Designing an antibody Fv against FlbD

The target was the flagellar protein FlbD from Cystobacterineae, or possibly one domain of it. The site was a largely hydrophobic set of strands with adjoining loops and helices, broken up by polar and charged side chains.

Target sequence: MIVLTRLDGRPLVVNADRILTAEATPDTVLLLDGGLHLMVREPPDEVVERVIAFRRRIAAGPARPGALVALPRPAPEE

Starting Fv, numbered sequentially along each chain: VH: EVQLVQSGAEVKKPGASVKVSCKASGFGLTFSSAHWVRQRPGQGLEWIGWIPLRIGLTMFDPKFQGKARITVDASISTAYLELSRLRSDDTAVYYCSRNLLAYWGQGTLVTVSS VL: AVVMTQTPLSLPVTLGQPASISCKSSQSLVDSEGVTILNWFQQRPGQSPKRLIYLISKRDSGVPDRFSGSGSGTDFTLKISRVEAEDLGVYYCWQLFNMLSTFGQGTKLEIK

Folding the sequences together gives this model.
Amino acid sequence: MIVLTRLDGRPLVVNADRILTAEATPDTVLLLDGGLHLMVREPPDEVVERVIAFRRRIAAGPARPGALVALPRPAPEE
Amino acid sequence: EVQLVQSGAEVKKPGASVKVSCKASGFGLTFSSAHWVRQRPGQGLEWIGWIPLRIGLTMFDPKFQGKARITVDASISTAYLELSRLRSDDTAVYYCSRNLLAYWGQGTLVTVSS
Amino acid sequence: AVVMTQTPLSLPVTLGQPASISCKSSQSLVDSEGVTILNWFQQRPGQSPKRLIYLISKRDSGVPDRFSGSGSGTDFTLKISRVEAEDLGVYYCWQLFNMLSTFGQGTKLEIK
């Protein structure tokens, strides 16, 4: 899950795995699975970076076979 | 800044296939879609289909289902349209477009004649 | 499939006068998130189409303010408050709904 900002400034939590496209038109329009669109304030480059950062945290956490799975803790936001 | 540059004009015989390319430059995004649109001589715009860049999910107007194929090579920022079993009424200018049709290529003339 | 119907298909105008183009969809274009993707395009002879309006009513950069878009649900309108010679050409509406898209038939704006 990643946090983005609606056009009215309210927070929006989005499943990063469901985002198919993020396009500036010039407003940022997200296309999700099932043909739904969301409009967000973040430019598409920032949406992409948040998706990548989320996926890196998941990939760093999951264990290889034979390793203990650590439950992710929220990283301090700095 | 953002540019969509398409491959050059093609002349084909009925029954052949054609593959048109569309290279994007000046984009800072990896989640852009690619749309294809055609315009037959003296006629309006016809939407063919599109592909989201993120995955191989493609959607087509029913008229082009099974005739058109859209692919992307993200490593070179290039989308492709392939048309099979060409007929003379496939003679048209083919456009690529991105960002909810904000950006358009210059068009590629495909002429199908015997 | 969504059908987009433009009227009129040909619009003769006098320069300096207003013009209005209608686009009607065969079904509502409002998705379950309340979003409507409805854009307007201008095509001059021999050129690629150019987007004028996106998301019903938003003008693209560099589009003169004499162009305005409005509408909701199934009924959409493009207006030109004062037609200039550079506005002559063909105008299209376009929609994206449930992953599929269609154009209207086009409206040719030409001098009387």

All structures and outcomes here were computed, and none was measured.

At the start, the heavy-chain loops covered target Leu20 to Thr25 and reached helix residues Val48 and Val51. The light chain gathered around target His37 and extended to the target loop at Thr25 to Asp27. Each candidate was made from the best design so far, and its mutations were kept only if it improved on that design.

Heavy-chain Ser32Tyr + Leu100Val was predicted to perform far worse than the starting design. Heavy-chain Leu100, in CDR-H3, had rested on target Thr25 and Val29, with a backbone hydrogen bond to Glu23, while heavy-chain Ser32 only grazed the strand. Valine may have been too short or tyrosine too bulky, but no reliable pose emerged to decide.

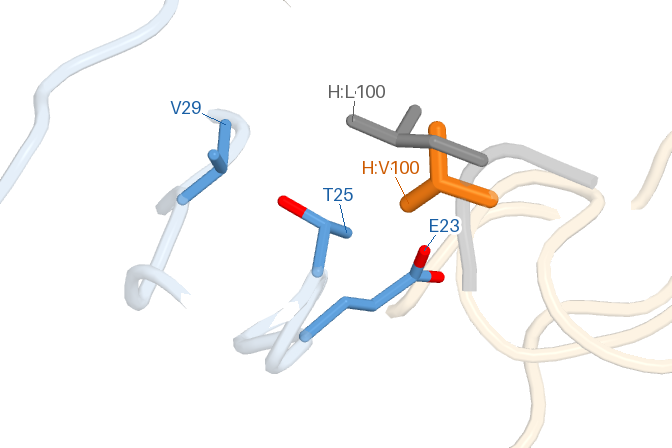
Heavy-chain Leu100Val is overlaid on the earlier pose near target Glu23, Thr25 and Val29, with the old side chain gray, the new one orange and the target blue. These views use one predicted model apiece and draw its polar contacts as dashes; the description keeps to bonds found in a majority of the models.

According to the prediction, heavy-chain Leu53Tyr + light-chain Tyr54Gly bound far worse than the start. The light-chain framework tyrosine had lain against target Thr25 and Pro26, whereas the CDR-H2 leucine only brushed target Thr21. The candidate could not be placed confidently, though glycine plainly had no side chain to replace that ring.

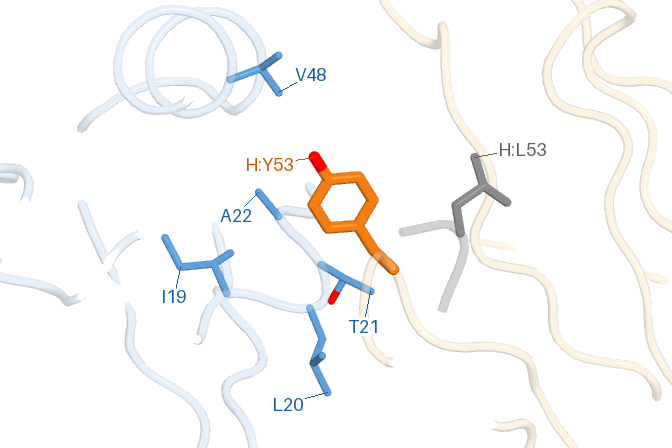
Heavy-chain Leu53Tyr is overlaid on the earlier pose near target Leu20, Thr21 and Val48.

Predicted affinity following heavy-chain Leu29Gln + light-chain Met99Tyr turned out much lower. The CDR-H1 leucine had skimmed target Pro44 and Asp45, and the CDR-L3 methionine had sat on target Gly35. A rigid ring might fit poorly so near the backbone, but there was no dependable pose to check.

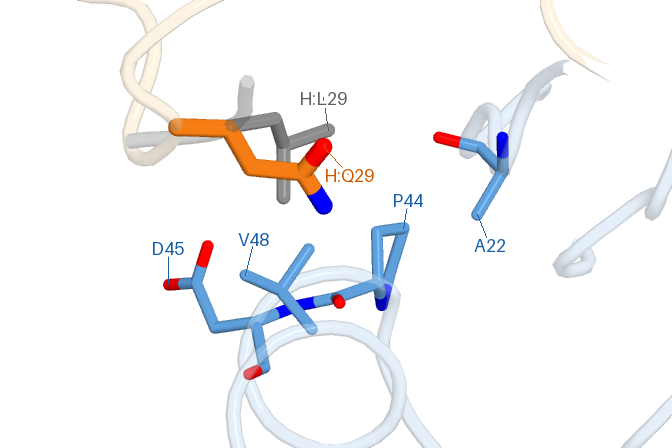
Heavy-chain Leu29Gln is overlaid on the earlier pose near target Pro44, Asp45 and Val48.

The computed effect of light-chain Ile37Tyr + Leu55Val + Leu96Arg on affinity was strongly detrimental. Light-chain Ile37 and Leu96 had both packed against target His37, and light-chain Leu55 against target Met39. The new arrangement was unresolved, but a large ring and a positive charge plausibly spoiled the histidine's aliphatic surroundings.

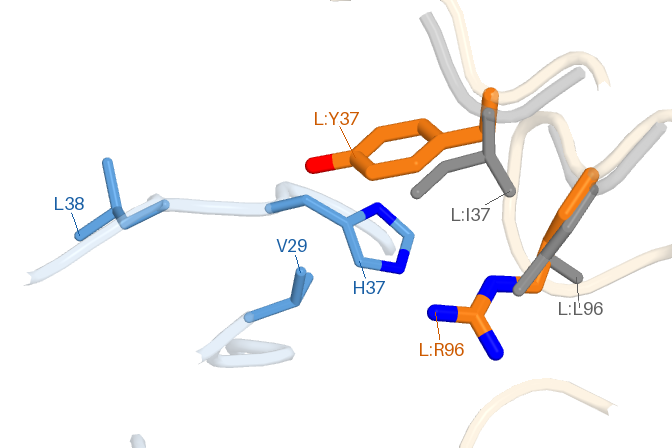
Light-chain Ile37Tyr + Leu96Arg is overlaid on the earlier pose near target Val29, His37 and Leu38.

Heavy-chain Arg54Pro + Leu100Val was expected to make a much looser binder. The CDR-H2 arginine had hydrogen-bonded to the backbone of target Asp17 and Ile19 and leaned on Leu20. Proline cannot donate such bonds, but with the CDR-H3 leucine also shortened and no trustworthy pose, the blame could not be divided.

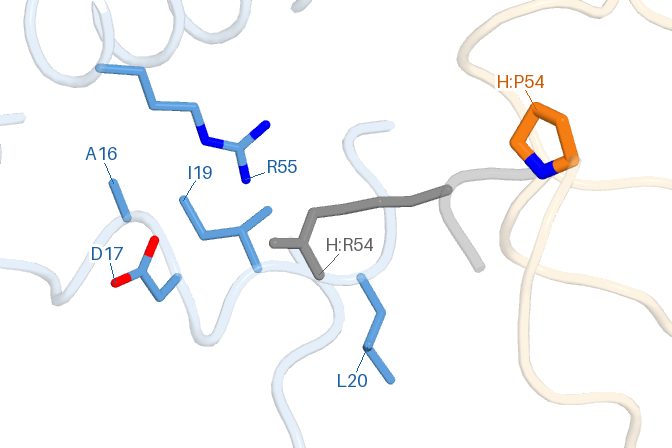
Heavy-chain Arg54Pro is overlaid on the earlier pose near target Asp17, Ile19 and Leu20.

With heavy-chain Gly28Leu + light-chain Glu33Leu, predicted affinity was essentially neither gained nor lost. The new heavy-chain leucine packed against target Pro44 and Asp45, where glycine had made little contact. The light-chain leucine lay on target Leu36 and Leu38, as glutamate had. The added hydrophobic surface brought no net benefit, so the starting design stayed.

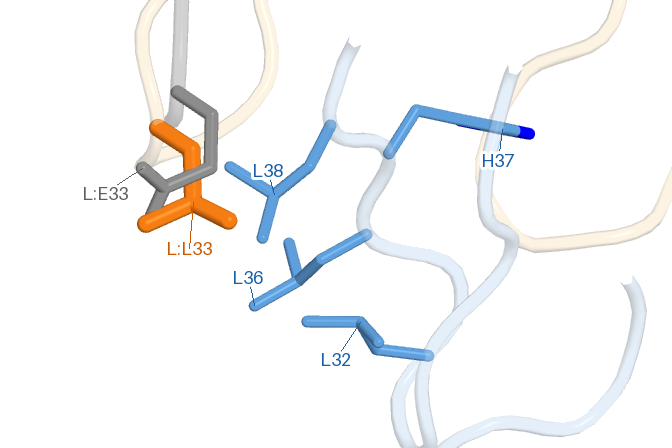
Light-chain Glu33Leu is shown with target Leu36, His37 and Leu38.

Against the target, heavy-chain Gly28Asp + light-chain Tyr54Leu performed far worse in the prediction. It put an acid near target Asp45 and removed the ring from target Thr25 and Pro26. Charge repulsion and lost packing were both reasonable suspects, although the model settled on no clear pose.

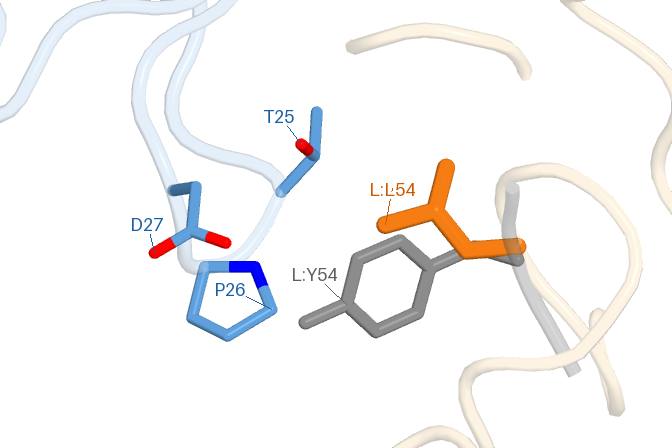
Light-chain Tyr54Leu is shown with target Thr25, Pro26 and Asp27.

Heavy-chain Leu29Lys + Thr30Ile + light-chain Met99Tyr was predicted to bind worse than the start. The two CDR-H1 residues had only glancing contacts with the target helix, and tyrosine again replaced the methionine on target Gly35. With the pose uncertain, these contacts did not explain the loss.

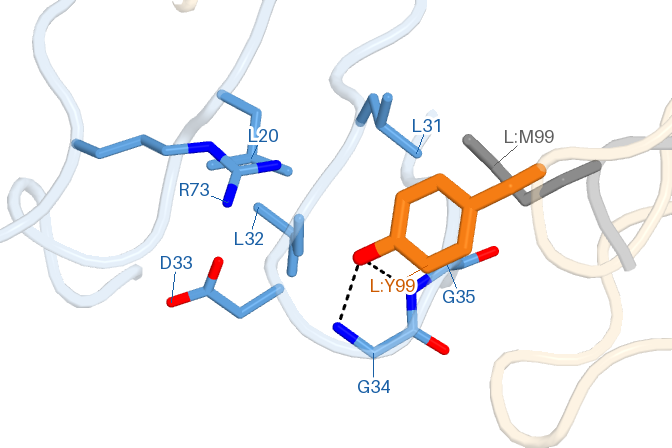
Light-chain Met99Tyr is shown with target Leu20, Leu31 and Gly35.

Computed affinity after heavy-chain Thr30Ser + Phe31Ile + Pro52Phe came out higher. Heavy-chain Phe52 packed against target Leu20, Thr21 and Leu31, which proline had scarcely reached. Heavy-chain Ile31 gave up target Val51 but kept Thr21, Ala22, Val48 and the backbone hydrogen bond with Ala22, while the serine stayed peripheral. Heavy-chain Leu29 settled on target Val48, and heavy-chain Arg54 and Ile55 left target Leu20. Better coverage of the hydrophobic strand face may have helped, though no mutation was isolated. All three were carried forward.

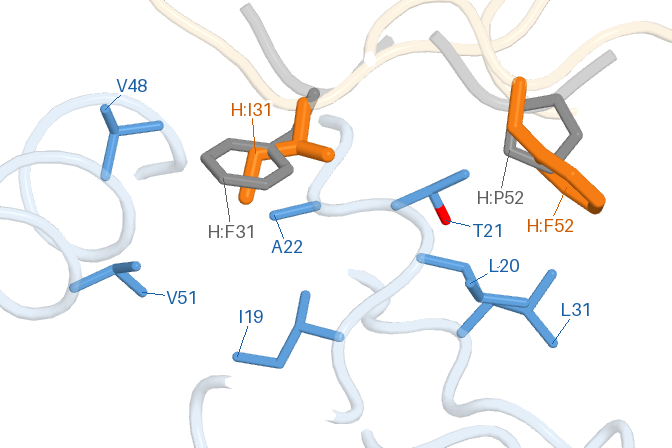
Heavy-chain Phe31Ile + Pro52Phe is shown with target Leu20, Thr21, Ala22, Leu31 and Val48.

The predicted effect of heavy-chain Ile31Arg + light-chain Ile37Met on affinity was severely detrimental relative to this new best design. Arginine brought a charge to where isoleucine had met target Ala22 and Val48, and methionine altered the partner of target His37. Burying that charge would probably be costly, but no convincing pose was found.

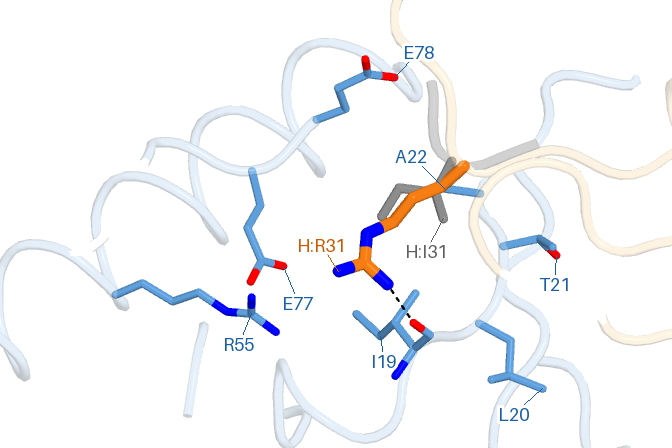
Heavy-chain Ile31Arg is shown with target Thr21, Ala22 and Arg55.

Heavy-chain Ser30Ile + Leu100Phe + light-chain Ile37Thr was modelled as a far looser binder. It added bulk near the target helix and over target Thr25 and Val29, and put a hydroxyl beside target His37. Crowding or lost hydrophobic contact could have been responsible, but the geometry remained uncertain.

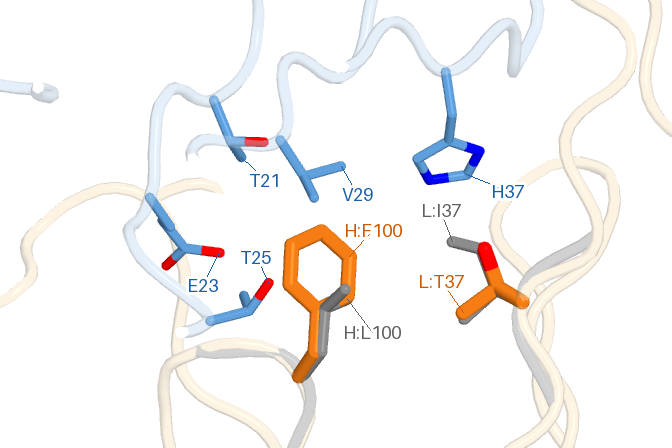
Heavy-chain Leu100Phe + light-chain Ile37Thr is overlaid on the earlier pose near target Thr25, Val29 and His37.

As a result of heavy-chain Trp50Val + light-chain Ile37Glu, much predicted affinity was lost. The CDR-H2 tryptophan had covered target Leu31, which a small valine would struggle to reach, and a carboxylate replaced the nonpolar contact with target His37. No reliable pose was available to test either explanation.

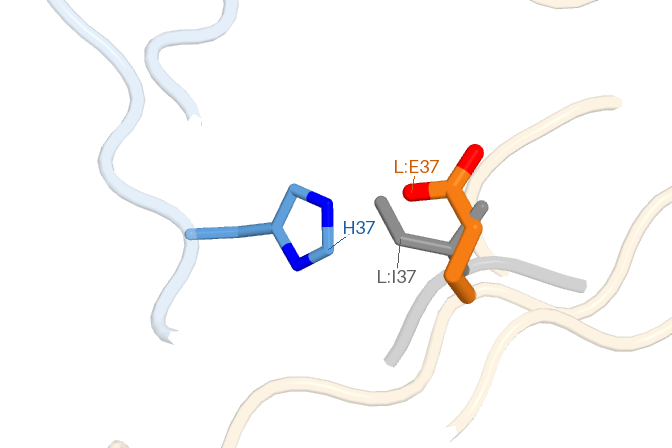
Light-chain Ile37Glu is overlaid on the earlier pose beside target His37.

Heavy-chain Leu29Trp + light-chain Ile37Leu was computed to perform worse than the best design so far. By then heavy-chain Leu29 packed against target Asp45 and Val48 and shared a backbone hydrogen bond with Asp45. Tryptophan may have been too large there, although the pose was undetermined and the altered branching beside target His37 could also have mattered.

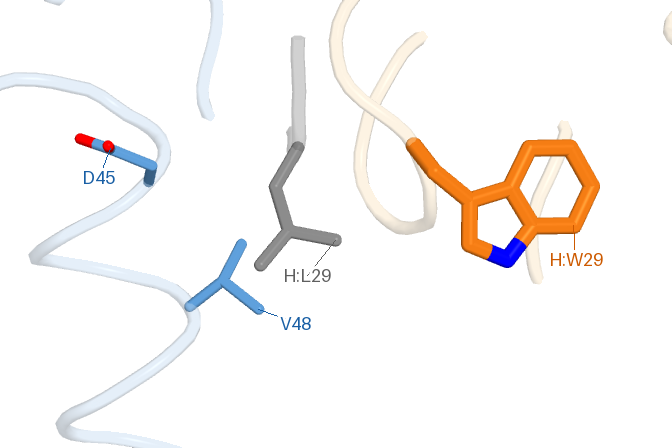
Heavy-chain Leu29Trp is overlaid on the earlier pose near target Asp45 and Val48.

According to the prediction, light-chain Ser32Gly + Ile37Val bound far better than the best design so far. Valine still packed against target His37, and glycine gave up serine's faint contact with target Leu36. The larger changes were nearby. Light-chain Val35 gained a backbone-to-backbone hydrogen bond with target His37, and both it and light-chain Lys58 came to rest on target Met39. Meanwhile, light-chain Asp31 lost its bond to the target His37 backbone, and light-chain Glu33 left target Leu36 and Leu38. I would infer that a flexible glycine and a smaller side chain together let CDR-L1 reseat along the strand. Both mutations were kept.

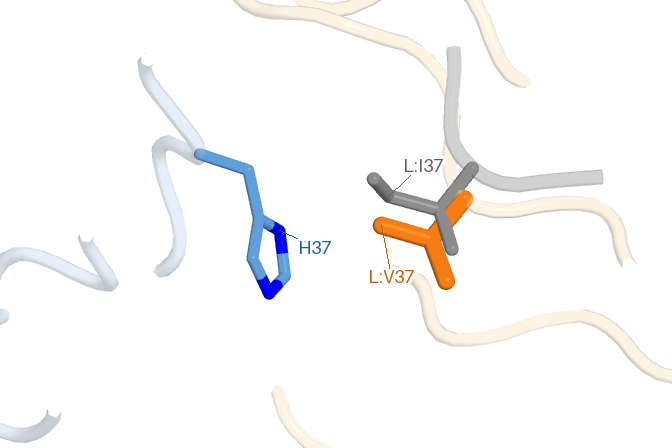
Light-chain Ile37Val is shown with target His37.

Modelled affinity following heavy-chain Phe52Ile + Leu57Lys turned out higher. Isoleucine kept target Leu20 but gave up Thr21 and Leu31, and heavy-chain position 57 had no lasting contact before or after. Heavy-chain Ile55 returned to target Leu20 as light-chain Met99 left it, and heavy-chain Arg54 gained a salt bridge with target Asp17 and a hydrogen bond to the backbone of target Ala16. The slimmer isoleucine perhaps let CDR-H2 sit closer, though lysine may have acted indirectly. Both were carried forward.

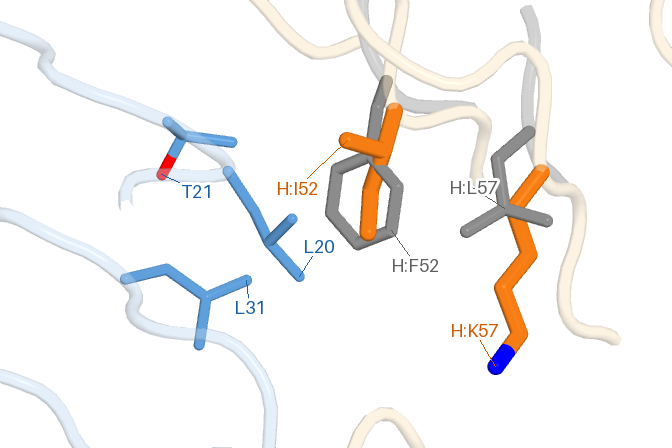
Heavy-chain Phe52Ile + Leu57Lys is shown with target Leu20, Thr21 and Leu31.

The expected effect of heavy-chain Leu29Tyr + Ile52Tyr + light-chain Glu33Trp on affinity was strongly detrimental. Heavy-chain Tyr29 only skimmed the helix, losing leucine's packing and backbone bond, and tryptophan abolished a salt bridge that light-chain Glu33 had formed with target Arg6. Heavy-chain Tyr52 reached target Leu20 and Leu31, but the newly gained contacts of heavy-chain Arg54 and Ile55 disappeared. That fitted the idea that a ring here holds its neighbours away.

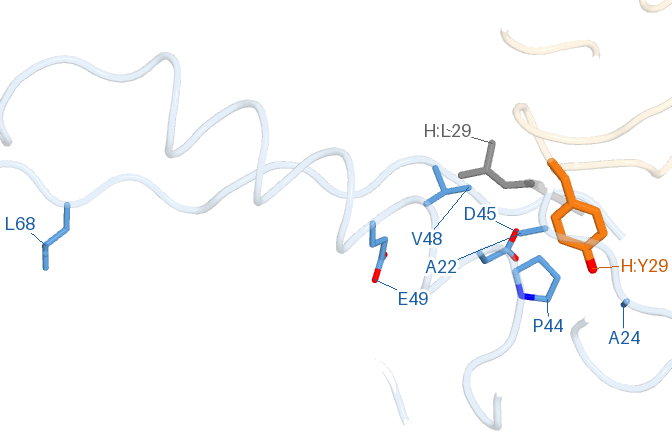
Heavy-chain Leu29Tyr is shown with target Pro44, Asp45 and Val48.

Heavy-chain Ser32Thr + Gly56Ile + Tyr103Phe was predicted to give a looser binder than the best design so far. Threonine gained a hydrogen bond to target Glu23, isoleucine stayed clear of the target, and phenylalanine grazed target Ala24 as tyrosine had. However, the pose shifted. Heavy-chain Ile52 picked up target Leu31 and light-chain Asp31 bonded to target His37, but heavy-chain Arg54 lost its salt bridge, and light-chain Val35 lost its backbone bond and its contact with target Met39. The new contacts apparently did not repay those losses.

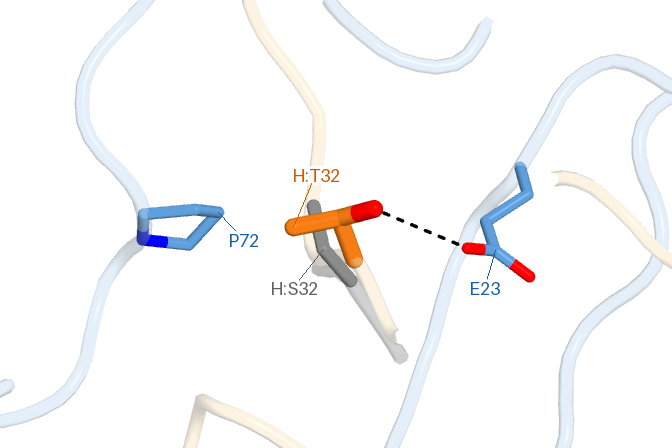
Heavy-chain Ser32Thr is shown with target Glu23 and Pro72.

The best design overall carried heavy-chain Thr30Ser + Phe31Ile + Pro52Ile + Leu57Lys and light-chain Ser32Gly + Ile37Val. It was predicted to bind far better than the start, with a confidently modelled interface.

Final sequence: VH: EVQLVQSGAEVKKPGASVKVSCKASGFGLSISSAHWVRQRPGQGLEWIGWIILRIGKTMFDPKFQGKARITVDASISTAYLELSRLRSDDTAVYYCSRNLLAYWGQGTLVTVSS VL: AVVMTQTPLSLPVTLGQPASISCKSSQSLVDGEGVTVLNWFQQRPGQSPKRLIYLISKRDSGVPDRFSGSGSGTDFTLKISRVEAEDLGVYYCWQLFNMLSTFGQGTKLEIK

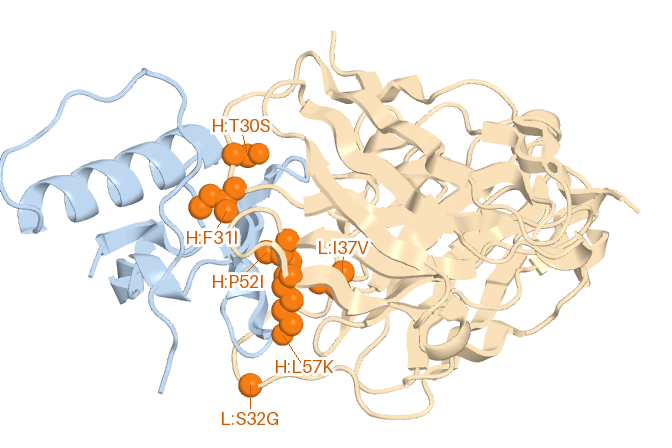
The whole final complex is shown with the target pale blue, the binder pale orange and the side chains that differ from the start as orange spheres.

Every candidate combined mutations, so preferences at single positions remained inferences. On the heavy chain, the predictions favored medium-sized aliphatic side chains: Leu29 against target Asp45 and Val48, Ile31 along target Thr21 and Ala22, Ile52 and Ile55 on target Leu20, and Leu100 on target Thr25 and Val29. Heavy-chain Trp50 covered target Leu31. The polar anchors were heavy-chain Arg54 at target Asp17, heavy-chain Ser33 at target Glu23, and heavy-chain Asn99 at the backbone of target Ala24.

On the light chain, the predictions favored a flexible Gly32 together with nonpolar Val35, Val37 and Leu96 around target His37. Light-chain Leu55 and Lys58 lay on target Met39, acidic light-chain Glu33 paired with target Arg6, and aromatic light-chain Tyr54 rested on target Thr25 and Pro26 while hydrogen-bonding to Asp27.

The predictions disfavored candidates that removed the rings of heavy-chain Trp50 or light-chain Tyr54, replaced heavy-chain Leu29 or Leu100, or put charge or extra bulk beside target His37. Overall, they favored compact hydrophobic packing that left room for backbone pairing with target Ala22, His37 and Asp45.